Q: My starting design is a 121-residue nanobody against a polyketide cyclase/dehydrase from Erysipelotrichales. How does it sit?

Target: MKKVEMKVYFKNDIEKVFNVITNMKDCSWRSDLSKVECIDDGKYIEYNRKNHPTKILVTEYLKNIQFEYDIQNEYYKGHWCGQFAPLKDGGCVMYLLFYFESVSFLGKFINVDKFEKRYIEDLKKELNEYSIDK

Starting design: QVQLVESGGRLVQTGGSLRLSCAASGDTSGVIAMGWFRQAPGKEREFVAAIALQVGNAYYADSVAGRFTISRDNAKNTVALQMNSLKPEDTAIYYCAASSRSLRSGEYDYWGQGTQVTVSS

In silico complex, binder last:
Amino acid sequence: MKKVEMKVYFKNDIEKVFNVITNMKDCSWRSDLSKVECIDDGKYIEYNRKNHPTKILVTEYLKNIQFEYDIQNEYYKGHWCGQFAPLKDGGCVMYLLFYFESVSFLGKFINVDKFEKRYIEDLKKELNEYSIDK
Amino acid sequence: QVQLVESGGRLVQTGGSLRLSCAASGDTSGVIAMGWFRQAPGKEREFVAAIALQVGNAYYADSVAGRFTISRDNAKNTVALQMNSLKPEDTAIYYCAASSRSLRSGEYDYWGQGTQVTVSS
Repeated sequence: MKKVEMKVYFKNDIEKVFNVITNMKDCSWRSDLSKVECIDDGKYIEYNRKNHPTKILVTEYLKNIQFEYDIQNEYYKGHWCGQFAPLKDGGCVMYLLFYFESVSFLGKFINVDKFEKRYIEDLKKELNEYSIDK
Repeated sequence: QVQLVESGGRLVQTGGSLRLSCAASGDTSGVIAMGWFRQAPGKEREFVAAIALQVGNAYYADSVAGRFTISRDNAKNTVALQMNSLKPEDTAIYYCAASSRSLRSGEYDYWGQGTQVTVSS
């Protein structure tokens, strides 16, 4: 079981950040996705730019506190957890924890750390938060 | 292997205050949440409060919201529960719990021995 951890600071308020992350129906801000299908409440299929599917099952939703989901495709399976808090002087912080393991030979070569960094970059662009030296 | 040790439970009067403490030791690097649960005689264990350790945000049961405050001391791997405006119905054994995955009560992996809180009329 491999792990990616990140602590990410945002200038936007916690409600806006949490809503962008948890609105799984809208993939327009994700540079790695072509579309998303809503199968049921809390169940989604994301498609990458090569039209490969990834299943998402939401397992925890605590508004502005915590969001968690299971994720699986033909290469890996894992569990994503985000914990959120407002900052005293405005903005918020997210602690991201993603556990995963490969489920195929090719899955051994997936760089999930780079994938999560791309996710954060896309999120910051959607929030109009540009970092020059941060 | 996480060990949890509660302290601070005692007898107090209705309307009084009490502070519980929980210290975590062992391999705590994977712990993302700590919280408090309670069990009164003849009742099921119920959630009281939890804190997301990395960011400090807290979540409370409705029955204690506004009266109880959970806080953390990251340097000492401890959490505290400040209980104000205590009522006889707060009488219970209070358990500290820790989780590597979630704030939900079913996801807590580690449990303390419990500390008795008794609120007299």

A: It lies across the target's strands. In CDR2, binder Ala52, Gln54, Val55 and Asn57 cover the area around target Gln83, Ala85 and Tyr95, while binder Tyr59 rests on target Leu62 and Ile65. Binder Ile32 in CDR1 meets target Gln83 and Leu97. In CDR3, binder Ser102 hydrogen-bonds to target Glu68, and binder Leu103 leans on target Gln66.

All structures and binding effects here come from computation, not measurement. Numbering is sequential along each chain.

Q: Rate Q54N with N57R: helps, hurts, or neutral?

A: Hurts, by prediction. Binder Asn54 keeps glutamine's contacts, and Arg57 still bonds to the backbone of target Asn64 and Phe84, though its packing moves from Ala85 to Ile65. Binder Val55 loses touch with target Val93 and Tyr95, which may be the cost, but neither replacement can be singled out.

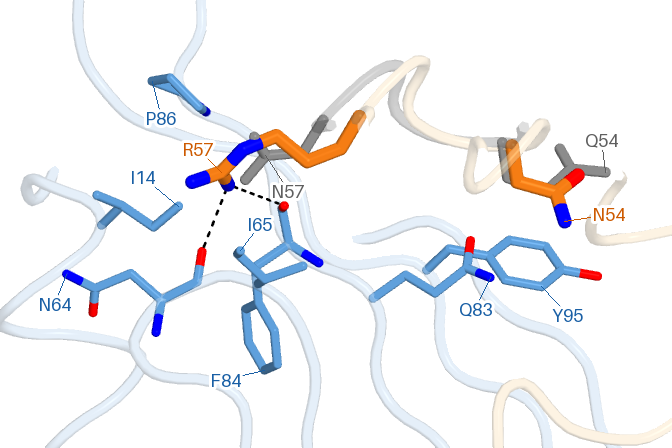
Q54N and N57R near target Asn64, Ile65, Phe84 and Tyr95, with old side chains gray, new ones orange and target residues blue. Each close-up shows one of several predicted models, with close polar atoms joined by dashes; only those that persist from model to model count as bonds in the text.

Q: So if I introduce S100V, does binding go down?

A: No, it is predicted to hold about steady. Binder Ser100 only grazes target Tyr99, and valine merely brushes that residue and Leu97, probably burying too little to matter. The starting design remains the working design.

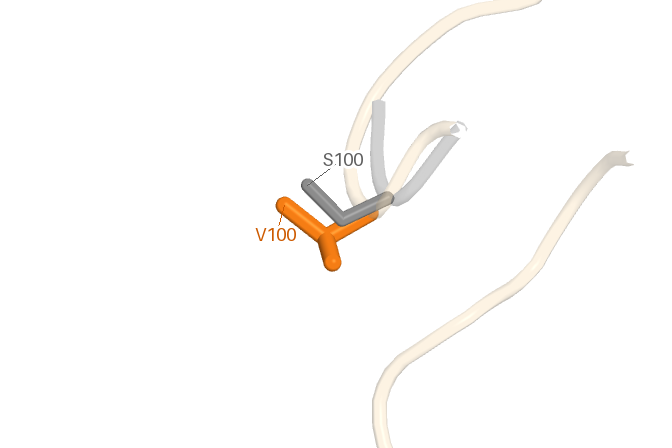
S100V, with no target residue close enough to draw.

Q: Quick question: does A52S with L103S make the binder bind better?

A: No, predicted binding is far worse. Binder Ala52 and Leu103 originally sit against target Gln83 and Gln66, respectively. Serines make both spots more polar, but this design cannot be placed reliably, so its contacts are unknown.

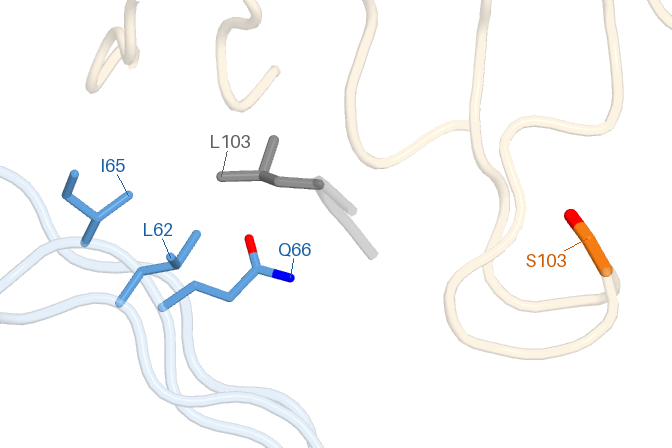
L103S laid onto the earlier design's pose, beside target Leu62, Ile65 and Gln66.

Q: Would the binder bind better or worse after R104K?

A: Better, in the prediction. Binder Arg104 hardly reaches target Thr59 and Glu60, whereas lysine makes a backbone hydrogen bond to target Glu60 and lies against Leu62. The charge is unchanged, so the slimmer side chain may let the loop settle closer. R104K joins the working design.

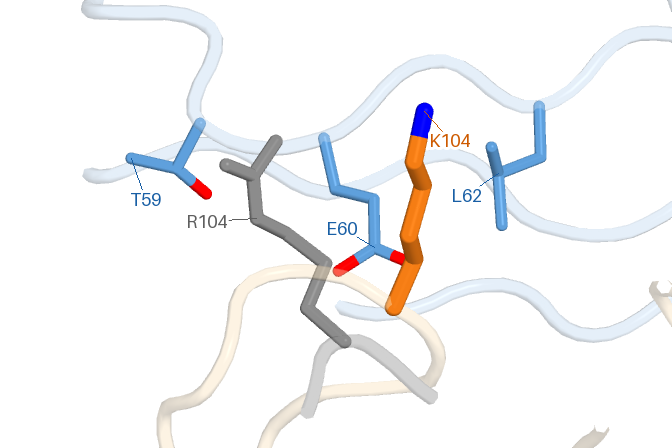
R104K beside target Thr59, Glu60 and Leu62.

Q: Does V55I with A58T render the binder less effective?

A: Yes, it is expected to be far less effective, and no dependable pose emerges. Binder Val55 nestles among target Gln83, Phe84, Ala85, Val93 and Tyr95, while binder Ala58 just skims target Ile65. Isoleucine could overfill that snug site, though threonine may also contribute.

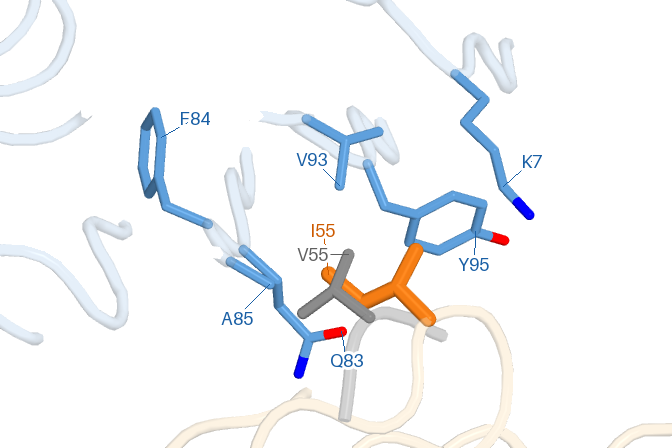
V55I among target Gln83, Phe84, Ala85, Val93 and Tyr95.

Q: Rate Q54R: helps, hurts, or neutral?

A: Hurts, as modelled. Arginine keeps glutamine's contacts with target Lys7 and Tyr95 and adds a hydrogen bond to that tyrosine. Binder Ser100 and Arg101 gain contact with target Tyr99, but binder Leu103 comes off target Leu62. That lost hydrophobic packing may outweigh the gains.

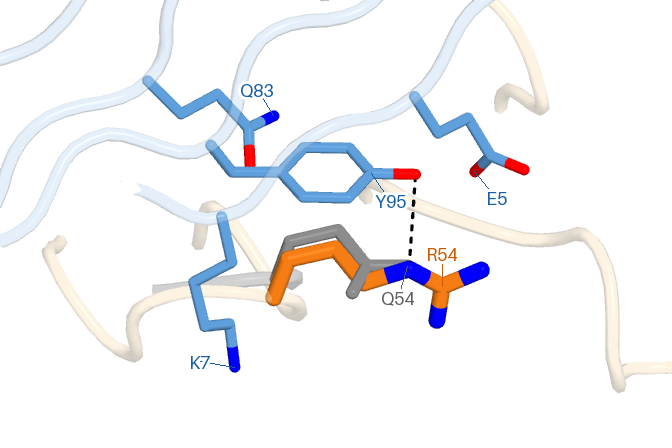
Q54R near target Glu5, Lys7, Gln83 and Tyr95.

Q: So if I introduce I32N, does binding go down?

A: Yes, predicted binding drops. Binder Asn32 still touches target Leu97, but trades isoleucine's backbone hydrogen bond to target Gln83 for a bond to Tyr95. Binder Leu103 again leaves target Leu62, suggesting that the new polar contact comes with poorer seating.

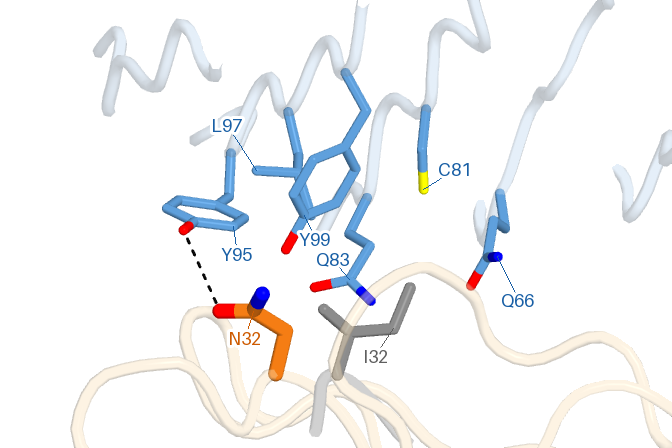
I32N near target Gln83, Tyr95 and Leu97.

Q: Does A52V make the binder bind the target better?

A: No, it is predicted to bind far worse, with no trustworthy placement. The methyl group of binder Ala52 sits against target Gln83, and there is probably no room for a branched side chain.

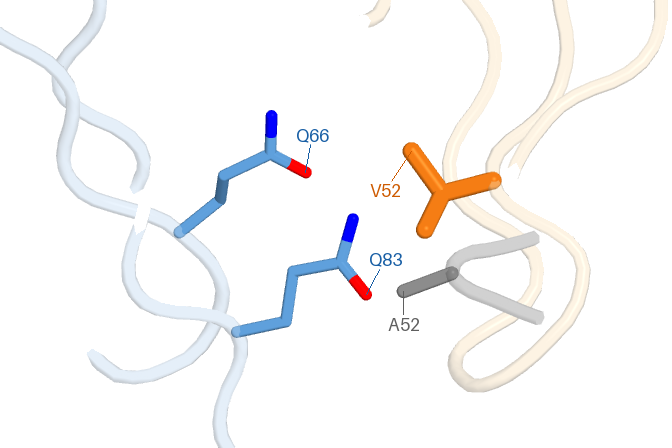
A52V beside target Gln66 and Gln83.

Q: Would binding be better or worse after Y59T with S102I?

A: Much worse, by prediction. In the working design, binder Tyr59 covers target Leu62 and Ile65, while binder Ser102 only brushes target Glu60, Gln66 and Glu68. Removing the ring or putting a greasy group beside acids could each hurt, but the new arrangement is too uncertain to tell.

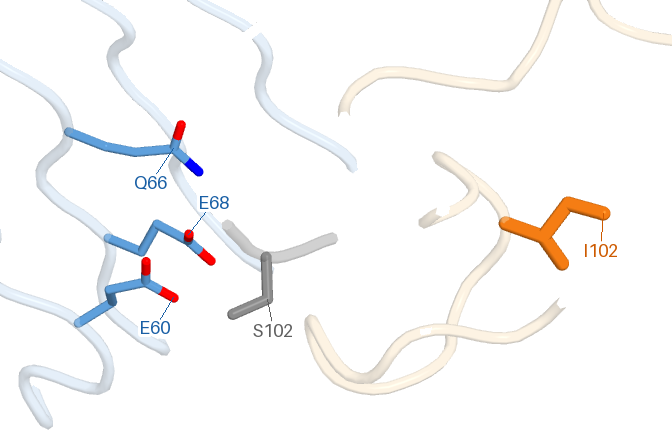
S102I laid onto the earlier design's pose, near target Glu60, Gln66 and Glu68.

Q: Does Y59N with L103T render the binder less effective?

A: Yes, far less in the prediction, and its position is unresolved. Binder Tyr59 and Leu103 both rest on target Leu62 in the working design. Shorter, more polar residues plausibly strip that hydrophobic cover, though their separate effects are unknown.

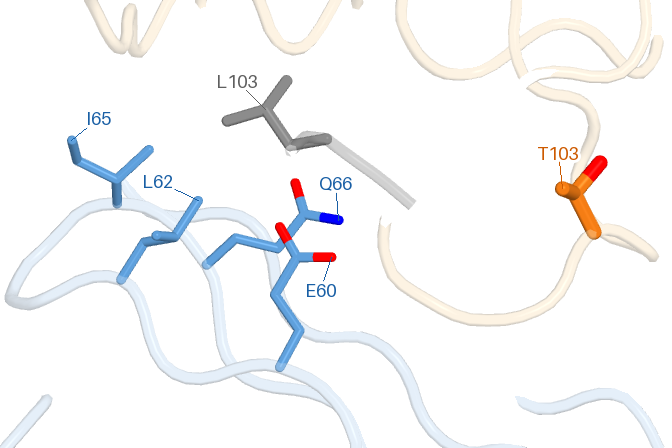
L103T laid onto the earlier design's pose, near target Glu60, Leu62 and Gln66.

Q: Rate I32H with A52H: helps, hurts, or neutral?

A: Hurts badly, as computed, leaving no credible pose. Binder Ile32 and Ala52 both contact target Gln83 beforehand. A ring at position 52 would fit the crowding suspected with valine, but His32 may share the blame.

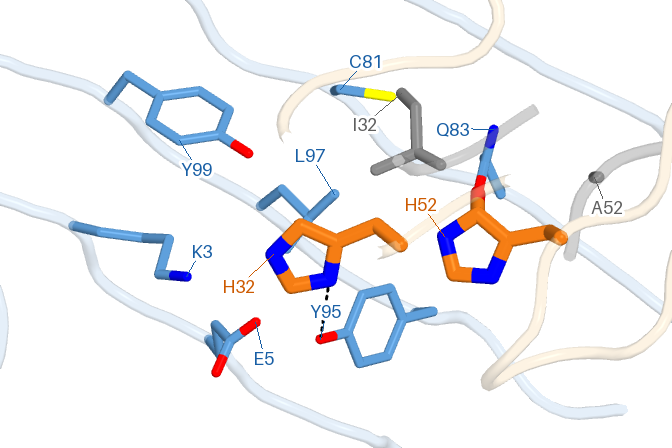
I32H and A52H near target Gln83, Tyr95 and Leu97.

Q: So if I introduce A58W and S102R, does binding go down?

A: Yes, it is expected to drop. Binder Trp58, like alanine, scarcely meets target Ile65. Binder Arg102 reaches beyond serine to form a salt bridge with target Asp70 and a hydrogen bond with His79, and binder Arg101 gains packing on target Tyr99. Yet binder Leu103 loses target Leu62 once more, perhaps cancelling those benefits.

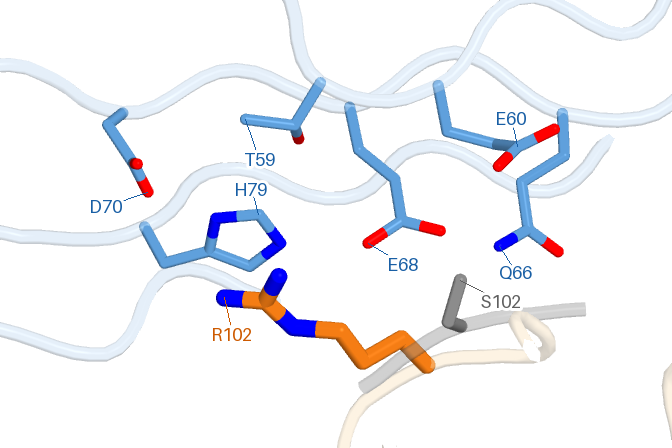
S102R near target Glu68, Asp70 and His79.

Q: Quick question: does Q54R with S102G make the binder bind better?

A: Yes, predicted binding rises greatly. At binder position 54, the backbone hydrogen bond moves from target Lys7 to Gln83, and arginine lies along target Gln83 and Tyr95. Binder Gly102 makes a backbone bond to target Glu68, which serine only grazed. Since Q54R alone hurts, glycine's flexibility may supply the gain or allow arginine to fit differently. Both replacements enter the working design.

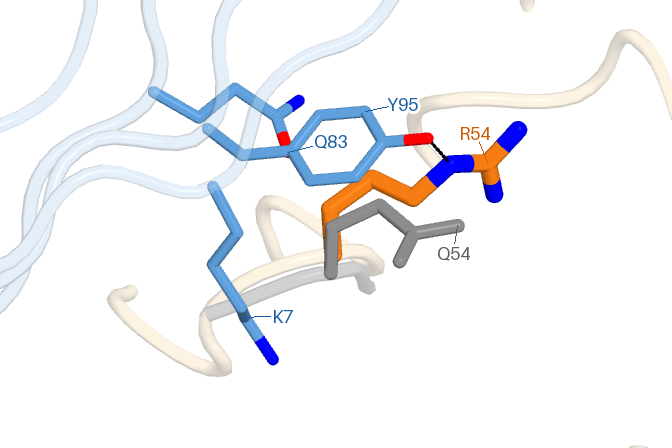
Q54R beside target Lys7, Gln83 and Tyr95.

Q: Would the binder bind better or worse after N57R?

A: Worse, according to the prediction. Arginine preserves asparagine's bonds to the backbone of target Asn64 and Phe84 and its packing on Ile65 and Ala85, and also reaches target Pro86. These contacts don't explain the decline.

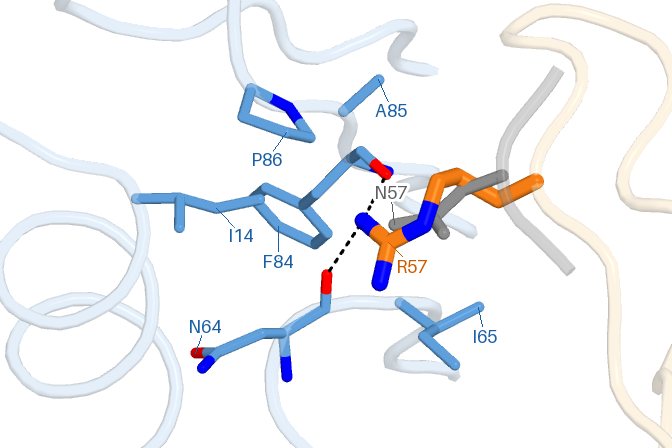
N57R near target Asn64, Ile65, Phe84, Ala85 and Pro86.

Q: Does Y59F render the binder less effective?

A: Yes, modelled binding is far weaker, with no reliable pose. Phenylalanine retains the ring that binder Tyr59 sets against target Leu62 and Ile65. The missing hydroxyl therefore seems important, although the contacts don't show why.

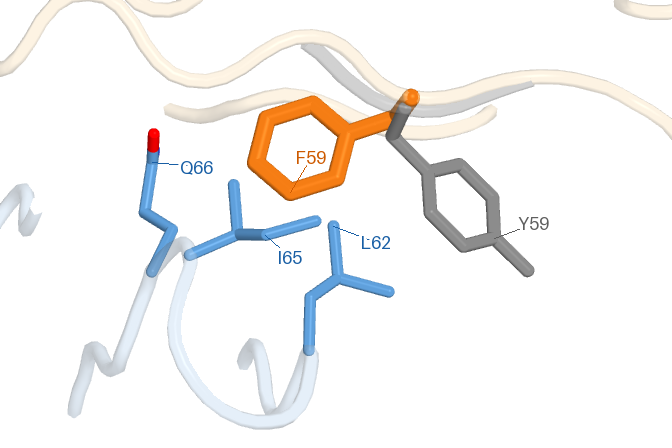
Y59F laid onto the earlier design's pose, beside target Leu62, Ile65 and Gln66.

Q: Rate A52L: helps, hurts, or neutral?

A: Hurts severely, by prediction, and the binder cannot be placed with confidence. Leucine is much bulkier than the alanine that fits against target Gln83, again suggesting a tight space.

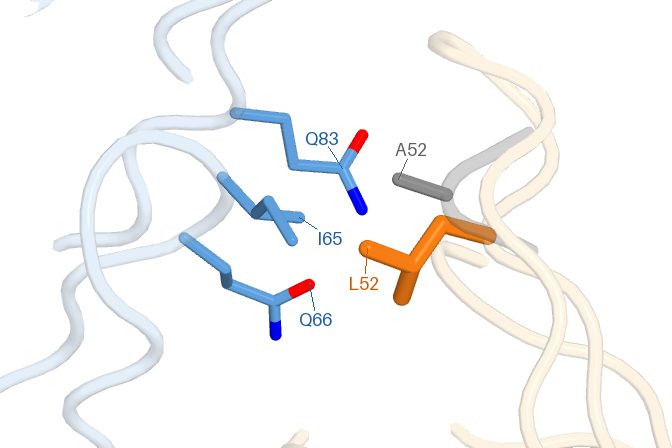
A52L near target Ile65, Gln66 and Gln83.

Q: So if I introduce V55Y and G102S, does binding go down?

A: Yes, predicted binding falls steeply, and the new contacts are uncertain. Tyrosine may be too large where binder Val55 meets target Gln83, Phe84 and Ala85, while serine may disturb the backbone bond from binder Gly102 to target Glu68. The effects cannot be separated.

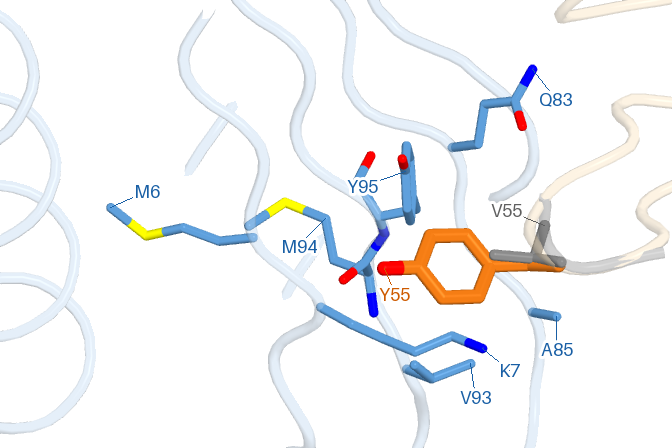
V55Y laid onto the earlier design's pose, near target Gln83, Ala85, Val93 and Tyr95.

Q: Which design is best overall?

A: The one carrying Q54R, S102G and R104K. It is predicted to bind far better than the start, with a confidently modelled interface.

Final design: QVQLVESGGRLVQTGGSLRLSCAASGDTSGVIAMGWFRQAPGKEREFVAAIALRVGNAYYADSVAGRFTISRDNAKNTVALQMNSLKPEDTAIYYCAASSRGLKSGEYDYWGQGTQVTVSS

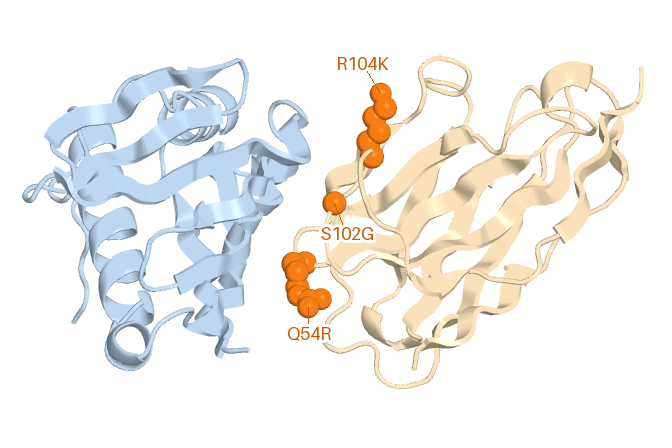
The whole final complex, with the target pale blue, the binder pale orange and the side chains changed by Q54R, S102G and R104K as orange spheres.

Q: What does this target want from a binder?

A: The predictions favor a close fit around target Gln83. That means binder Ile32 with its backbone hydrogen bond, tiny Ala52, compact Val55, and Asn57 bonding to the target's backbone. Binder Arg54 is favored here only alongside Gly102.

They also favor covering target Leu62 with the ring of binder Tyr59, hydroxyl retained, and the aliphatic chains of binder Leu103 and Lys104. CDR3 meets the nearby acids largely through its backbone: binder Gly102 bonds to target Glu68, and binder Leu103, Lys104 and Ser105 bond to target Glu60. Binder Arg101 adds a salt bridge to target Asp70.

On the binder, the predictions argue against enlarging Ala52, replacing Tyr59, or placing asparagine at 32 or arginine at 57. Enlarging Val55 and shrinking Leu103 look risky too, though that evidence comes only from paired replacements. New polar contacts are not favored when binder Leu103 comes away from target Leu62 in exchange.